Q: The target is an EAL domain-containing protein from Pseudomonadota.

Target sequence: MLTPSHNPQLIRQSKIEQALHQVDIEQEFSLVFQPVIDLRSRRTVAFEALARWSSLELGDVPPCQFIPIAERIGLINRLSTHLLGKALMIAADWPPHISLSFNLSTHDCASDEVAEQIVSIIQESNFDPRRLDLEITETAIMQDVVKVQHSIDRFCRLGCGVALDDFGTGYSSLSQLLSLAFTKIKIDRAFVIGIDENPVSYKIVKSLVALSRDMQLECIVEGVETREELEALISLGCFFVQGYYFARPMCHSDINGWLKENSMAGDVSEASVKR

Starting binder: MPKKLTKKQKKEFKDRLFPAFLFFALDELKKIGTKEEKLEYVKKEARGILKRWAKKHPDEVELAAEDFLKDIAEFMKEDFGVELKESEIEEILR

The two are predicted to dock like this:
């Protein structure tokens, strides 16, 4: 029998799996929040909630390492429902114009039981569902279109927005995407890196923005790190952005300070904003 | 061959120029202490944006540049009490 001791990557995965089986979710998992900026108003319009795991055994473990394993061992639904409840409680203290964005896995969306748990968590919170966006990847949708569509319909009836994440990285037909009740698309950092000097990336984003406009979807661009990238995106008609150019994900305790500094420091006359 | 733009295309491109200027310039304008220095900064920033955008959007910039500079002039007057004169707008457009 082949053991993980012969492959460092398999040893790491085995250690993560063992720690997840013994995890105290409430103690070891937390949330950080990354702002989404409207460039026209210069204001924060939303925060994306991002999971963080500080393992008692392993220390900090990045999401790219623990999420696939949590999905494989069947833990992801417990993580999603626990963290969603926590995110909603935190976001309830935010100004009413600030939305919350939360990532769902395929396993969350492809189960009627889990979708009902998510609906119940939202309804039992005092958070306005119209301020909640649930993010679902194109790849996740294609794994079970029918069940994911059923879950999307439930979330939309509740009043939530639904964002198509990693748009343009999959092979779904445009016809399938048009049948779903998305309210937003998110353009991945892979298309943004060096866009100011990369004609292929520039053309791809130009096409995605045009498509989103024709489909009447809001378009959010991720991973903006430089002024040159940002300026190129604005020239293409992208006005909702997030990335390290603005802020790294921050702790809940930093959010009020961020909102005061960036809301008040960016204010101009109402006439100037309307131009 | 020059590209003809629809009325909607002209408005959409114009609606990108001023927000871009505002986003990059506002914090610096607040830091600058004199009206004369604010005016020189604004002229430099506006010219830079027009030059960089014209490389990829030459027809759109040509058609939108005057309206963009007039929007900047109104903004500077209303928010900072600084006048951008018509002669200065003409200088930037050249």

A: All structures and binding effects here are computed, not measured.

Q: The binder's Phe24, in helix 1, rests against the target's Arg227, Leu230, Glu231 and Ile234. Should F24L bind worse than the starting design, our baseline?

A: Yes, it is predicted to bind far worse, with no reliable placement on the target. In this sequence, the smaller leucine may leave too little hydrophobic surface to anchor the helix.

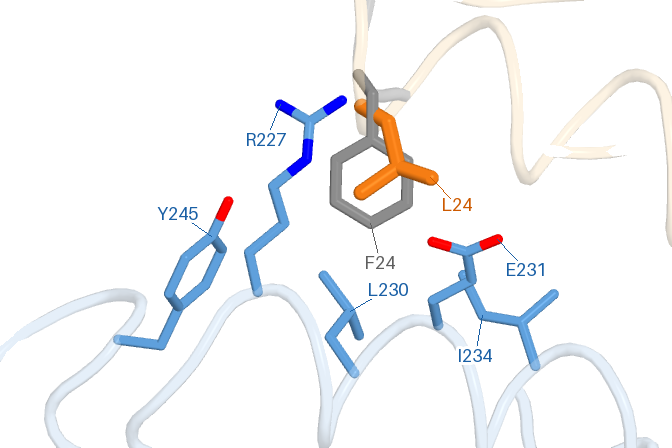
F24L near target Arg227, Leu230, Glu231 and Ile234, with the old side chain gray, the new one orange and target residues blue. The close-ups each come from a single predicted structure, whose polar contacts are dashed; the text goes by what most predictions agree on, which may be fewer bonds.

Q: In binder helix 3, Glu78 forms a salt bridge with target Arg275, and Asp79 hydrogen-bonds to target Ser269 and Ser272. Would E78W+D79N be a stronger or weaker candidate?

A: Weaker, by prediction. Trp78 finds no lasting contact, and Asn79 only grazes the target. Losing the hydrogen bonds may matter, but neither edit can be blamed alone.

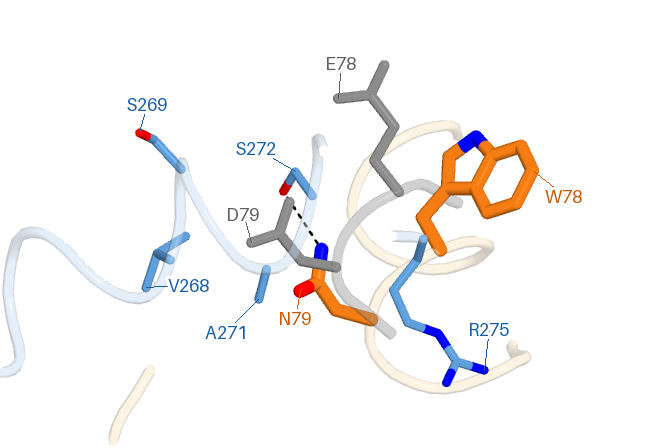
E78W+D79N near target Ser269, Ser272 and Arg275.

Q: In helix 1, Asp15 brushes target Phe239 and Arg275, while Phe23 sits against target Leu39, Leu230, Tyr245 and Phe246. Is D15E+F23W favourable?

A: Yes, it is predicted to be favourable and becomes the baseline. Glu15 hardly meets the target. Trp23 gives up Tyr245 but adds packing with Ile37 and Arg42. Its larger ring plausibly fills this mostly hydrophobic patch better, though the edits come together.

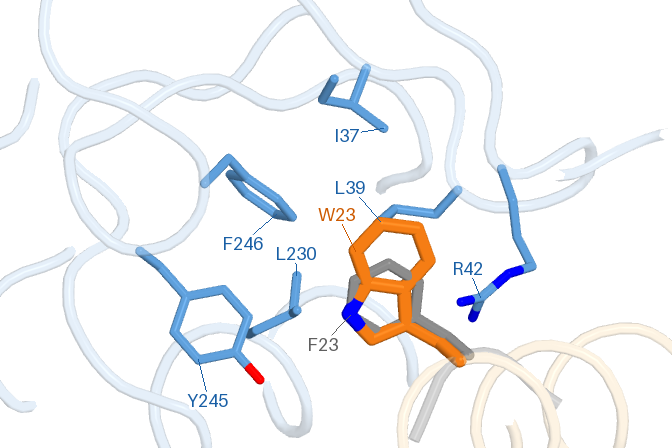
F23W among target Ile37, Leu39, Arg42, Leu230, Tyr245 and Phe246.

Q: In helix 3, Glu74 pairs with target Arg275, and Phe75 lies against target Val268 and Ser272. Does E74I+F75G make binding stronger or weaker?

A: Weaker in the model, so both edits are dropped. Ile74 makes no steady contact, and Gly75 just skims Ser272. The lost salt bridge, the missing ring or glycine's tendency to loosen helices could each contribute.

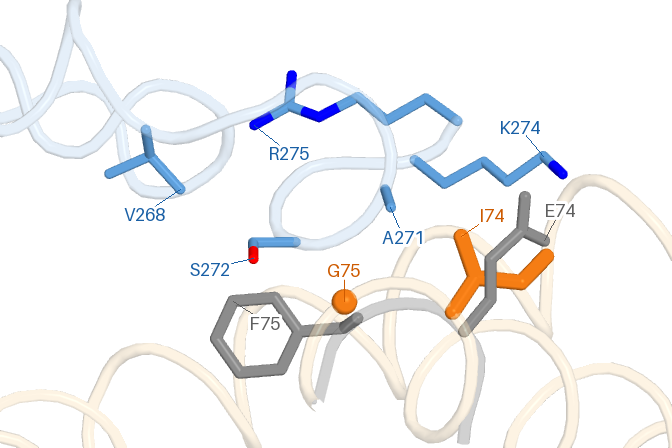
E74I+F75G near target Val268, Ser272 and Arg275.

Q: Leu26, in helix 1, touches target Arg42 and Val268, and Glu78 bridges to target Arg275. Is L26Y+E78K worse than the baseline?

A: Yes, predicted binding is worse. Tyr26 keeps the same partners, Lys78 holds none, and the binder's Asp71, Glu74 and Asp79 each lose a contact. Tyrosine's bulk or the reversed charge might unsettle helix 3.

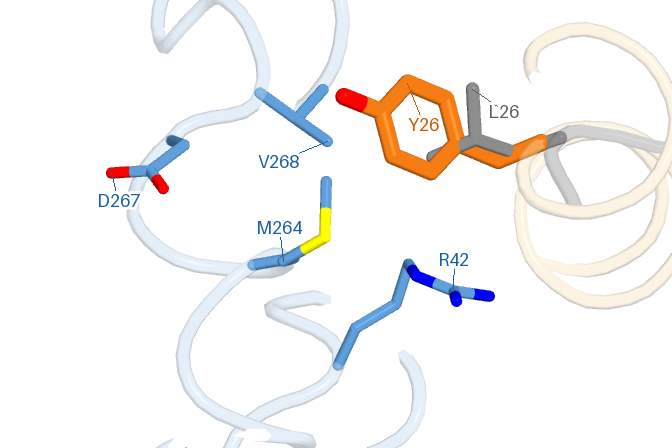
L26Y near target Arg42 and Val268.

Q: Phe24 still lies against target Arg227, Leu230, Glu231 and Ile234. Is F24Y likely to hurt the interaction?

A: Yes, the predicted harm is large. Tyr24 hydrogen-bonds to Glu231 and the backbone of Arg227 but leaves Leu230 and Ile234. The new bonds may not repay the cost of fitting a longer, more polar side chain here.

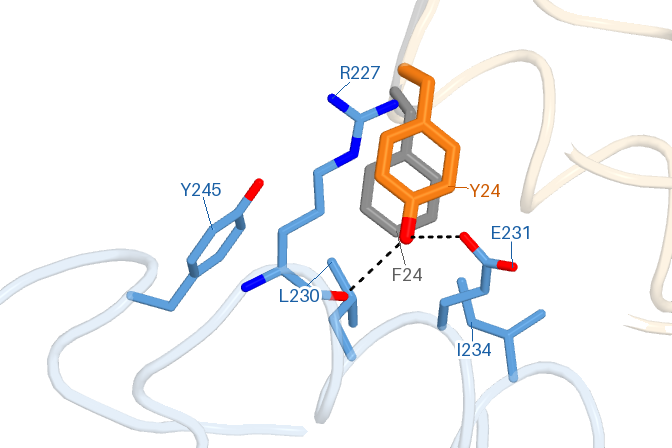
F24Y near target Arg227, Leu230, Glu231 and Ile234.

Q: With those same Phe24 contacts, and Trp23 now next door, should F24L bind worse than the baseline?

A: No, it should bind better, according to the prediction, and it is kept. Leu24 touches Arg227 and Glu231, and a backbone hydrogen bond links it to Arg227. Trp23 trades its hydrogen bond with target Arg42 for one to the backbone of target Leu39. Perhaps once tryptophan anchors the helix, a smaller neighbour lets it settle. The same edit can fare very differently in different surroundings.

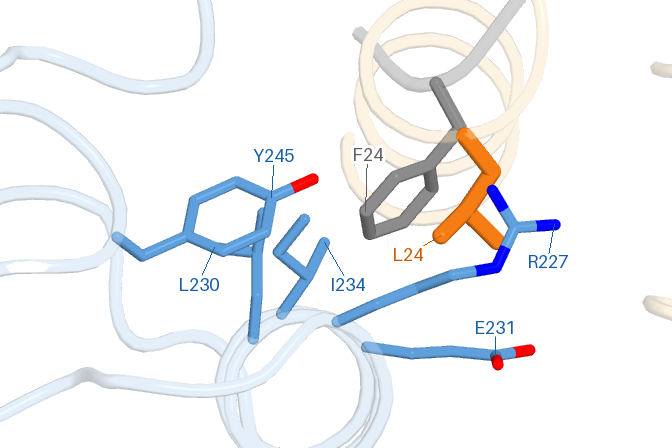
F24L near target Arg227, Leu230, Glu231 and Ile234.

Q: Arg16, in helix 1, lies along target Ile234, Ser235, Gly237 and Phe239 and hydrogen-bonds to Ser235's backbone, close to the like charge of target Arg213. Would R16Y be a stronger or weaker candidate?

A: Much weaker, the model suggests, and no dependable bound arrangement emerges. Arginine's flexible reach and hydrogen bond probably outweigh any repulsion, and a rigid ring may not reproduce them.

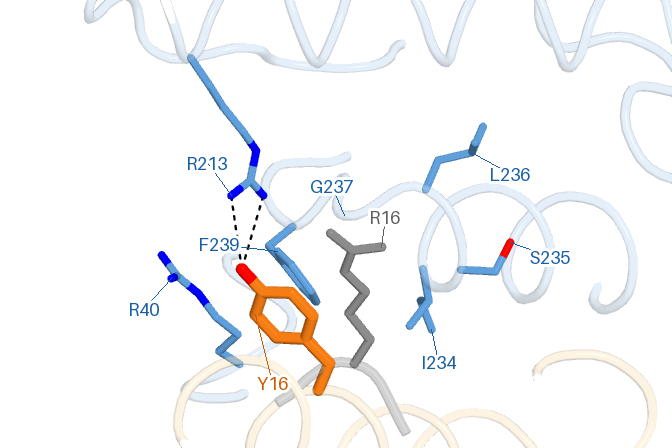
R16Y near target Arg213, Ile234, Ser235, Gly237 and Phe239.

Q: Glu78 now hydrogen-bonds to target Ser269 as well as pairing with Arg275. Is E78K alone favourable?

A: It is predicted to be neutral, so Glu78 stays. Lys78 leans on Ser269, and a salt bridge appears between binder Glu12 and target Arg213. The bridge to Arg275 seems dispensable here. That casts suspicion on L26Y in the earlier pair, although the baseline has since changed.

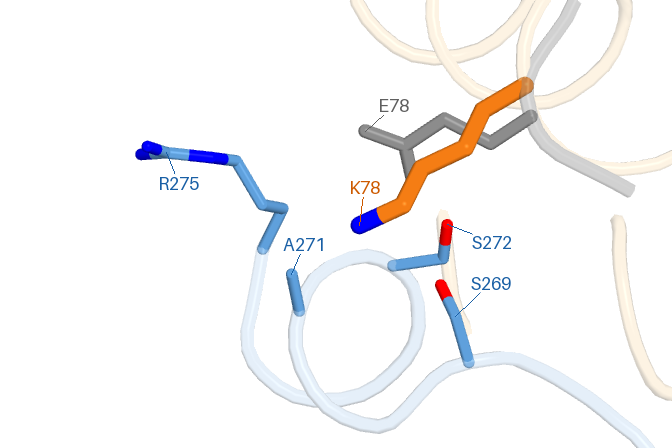
E78K near target Ser269 and Arg275.

Q: Trp23 nestles among target Ile37, Leu39, Arg42, Leu230 and Phe246 and hydrogen-bonds to Leu39's backbone. Does W23F make binding stronger or weaker?

A: Far weaker in the prediction, with no convincing complex. Phenylalanine is smaller and lacks the ring NH that can donate a hydrogen bond. This restores the Phe23 and Leu24 pairing of the first edited design, suggesting that Leu24 depends on Trp23.

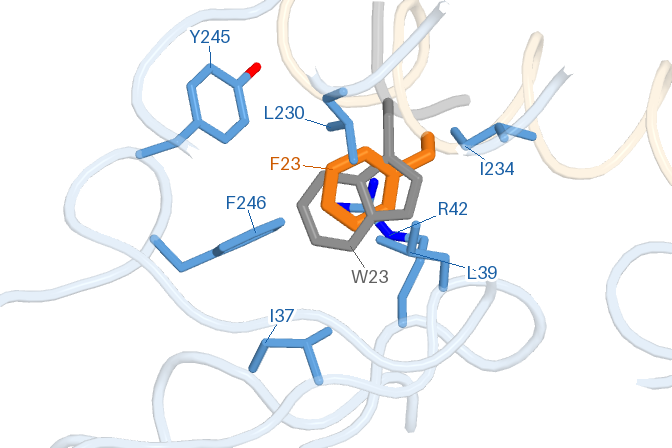
W23F among target Ile37, Leu39, Arg42, Leu230 and Phe246.

Q: Asp71, in helix 3, touches target Arg275. Is D71E worse than the baseline?

A: No, they are predicted to be comparable, and Asp71 remains. Glu71 also touches Arg275 and carries the same charge, so the extra length probably matters little.

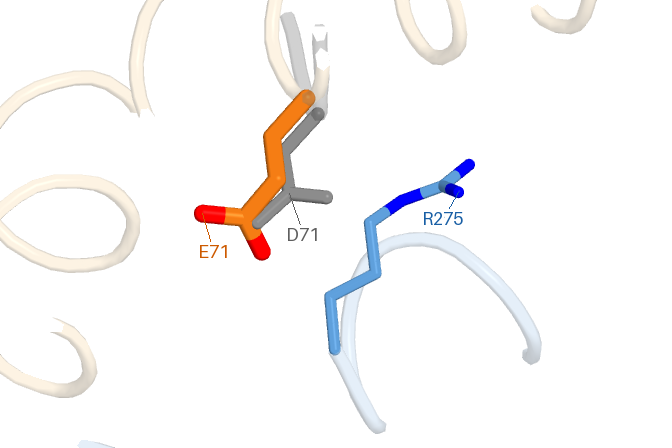
D71E beside target Arg275.

Q: Phe13, in helix 1, makes only glancing contact with target Ser235. Is F13S likely to hurt?

A: Yes, it is expected to hurt greatly. Ser13 has no stable target contact, binder Arg16 loses target Phe239, and binder Pro19 loses target Arg40. Phe13's own contact hardly explains this, but its ring may support the binder's fold and so position helix 1.

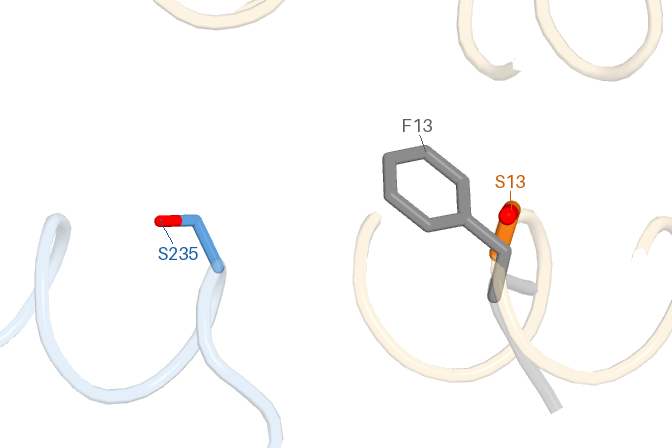
F13S near target Ser235.

Q: Pro19, also in helix 1, rests on target Arg40. Should P19I bind worse than the baseline?

A: No, it is predicted to bind better and is carried forward. Ile19 keeps Arg40 and adds the target's Leu39, Ile234 and Phe239, while binder Lys30 reaches target Asp267. Isoleucine likely fills hydrophobic space that proline leaves open, and its backbone NH may steady the helix.

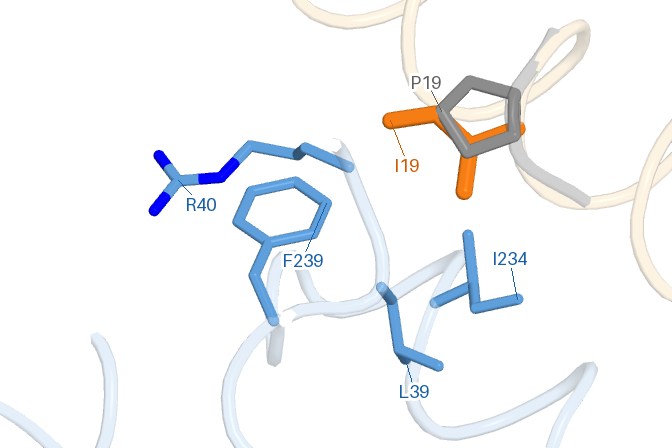
P19I among target Leu39, Arg40, Ile234 and Phe239.

Q: Arg52, in helix 2, forms a salt bridge with target Glu231. Would R52H be a stronger or weaker candidate?

A: A much weaker one, the prediction says. His52 scarcely reaches Glu231, and Leu24 loses its hydrogen bond with Arg227. Histidine is shorter and mostly uncharged, so it probably cannot replace the bridge.

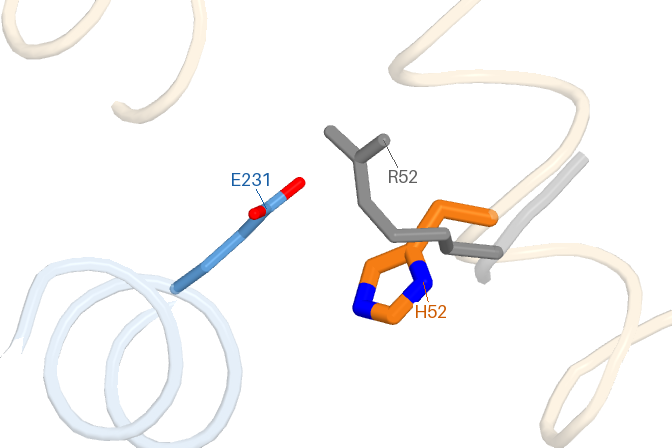
R52H beside target Glu231.

Q: Which design is best overall?

A: The one carrying D15E+P19I+F23W+F24L. It is predicted to bind far better than the starting design, with a confidently modelled interface.

Final binder: MPKKLTKKQKKEFKERLFIAFLWLALDELKKIGTKEEKLEYVKKEARGILKRWAKKHPDEVELAAEDFLKDIAEFMKEDFGVELKESEIEEILR

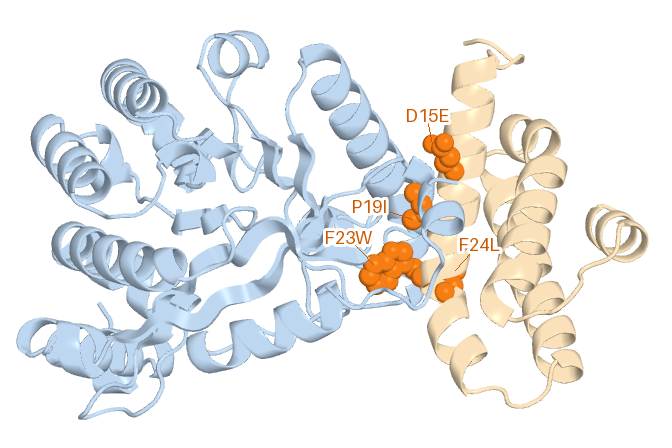
The final complex, with the target pale blue, the binder pale orange and side chains that differ from the start as orange spheres.

Q: What does this target want from a binder?

A: The predictions favor a hydrophobic face on helix 1, with Ile19 against the target's Leu39, Ile234 and Phe239, and Trp23 against its Ile37, Leu39, Leu230 and Phe246. Position 24 does best with leucine, but only alongside Trp23. Around that face they favor long, positive side chains, with Arg16 reaching the backbone of target Ser235 and Arg52 pairing with target Glu231. Phe13 is worth keeping despite its slight contact.

In helix 3, Asp71 tolerates glutamate and Glu78 tolerates lysine. Glu74, Phe75 and Asp79, like Leu26 in helix 1, are safer retained, though they are changed only in paired edits. The predictions argue against tyrosine at 16 or 24, serine at 13, histidine at 52, and phenylalanine at 23 next to Leu24.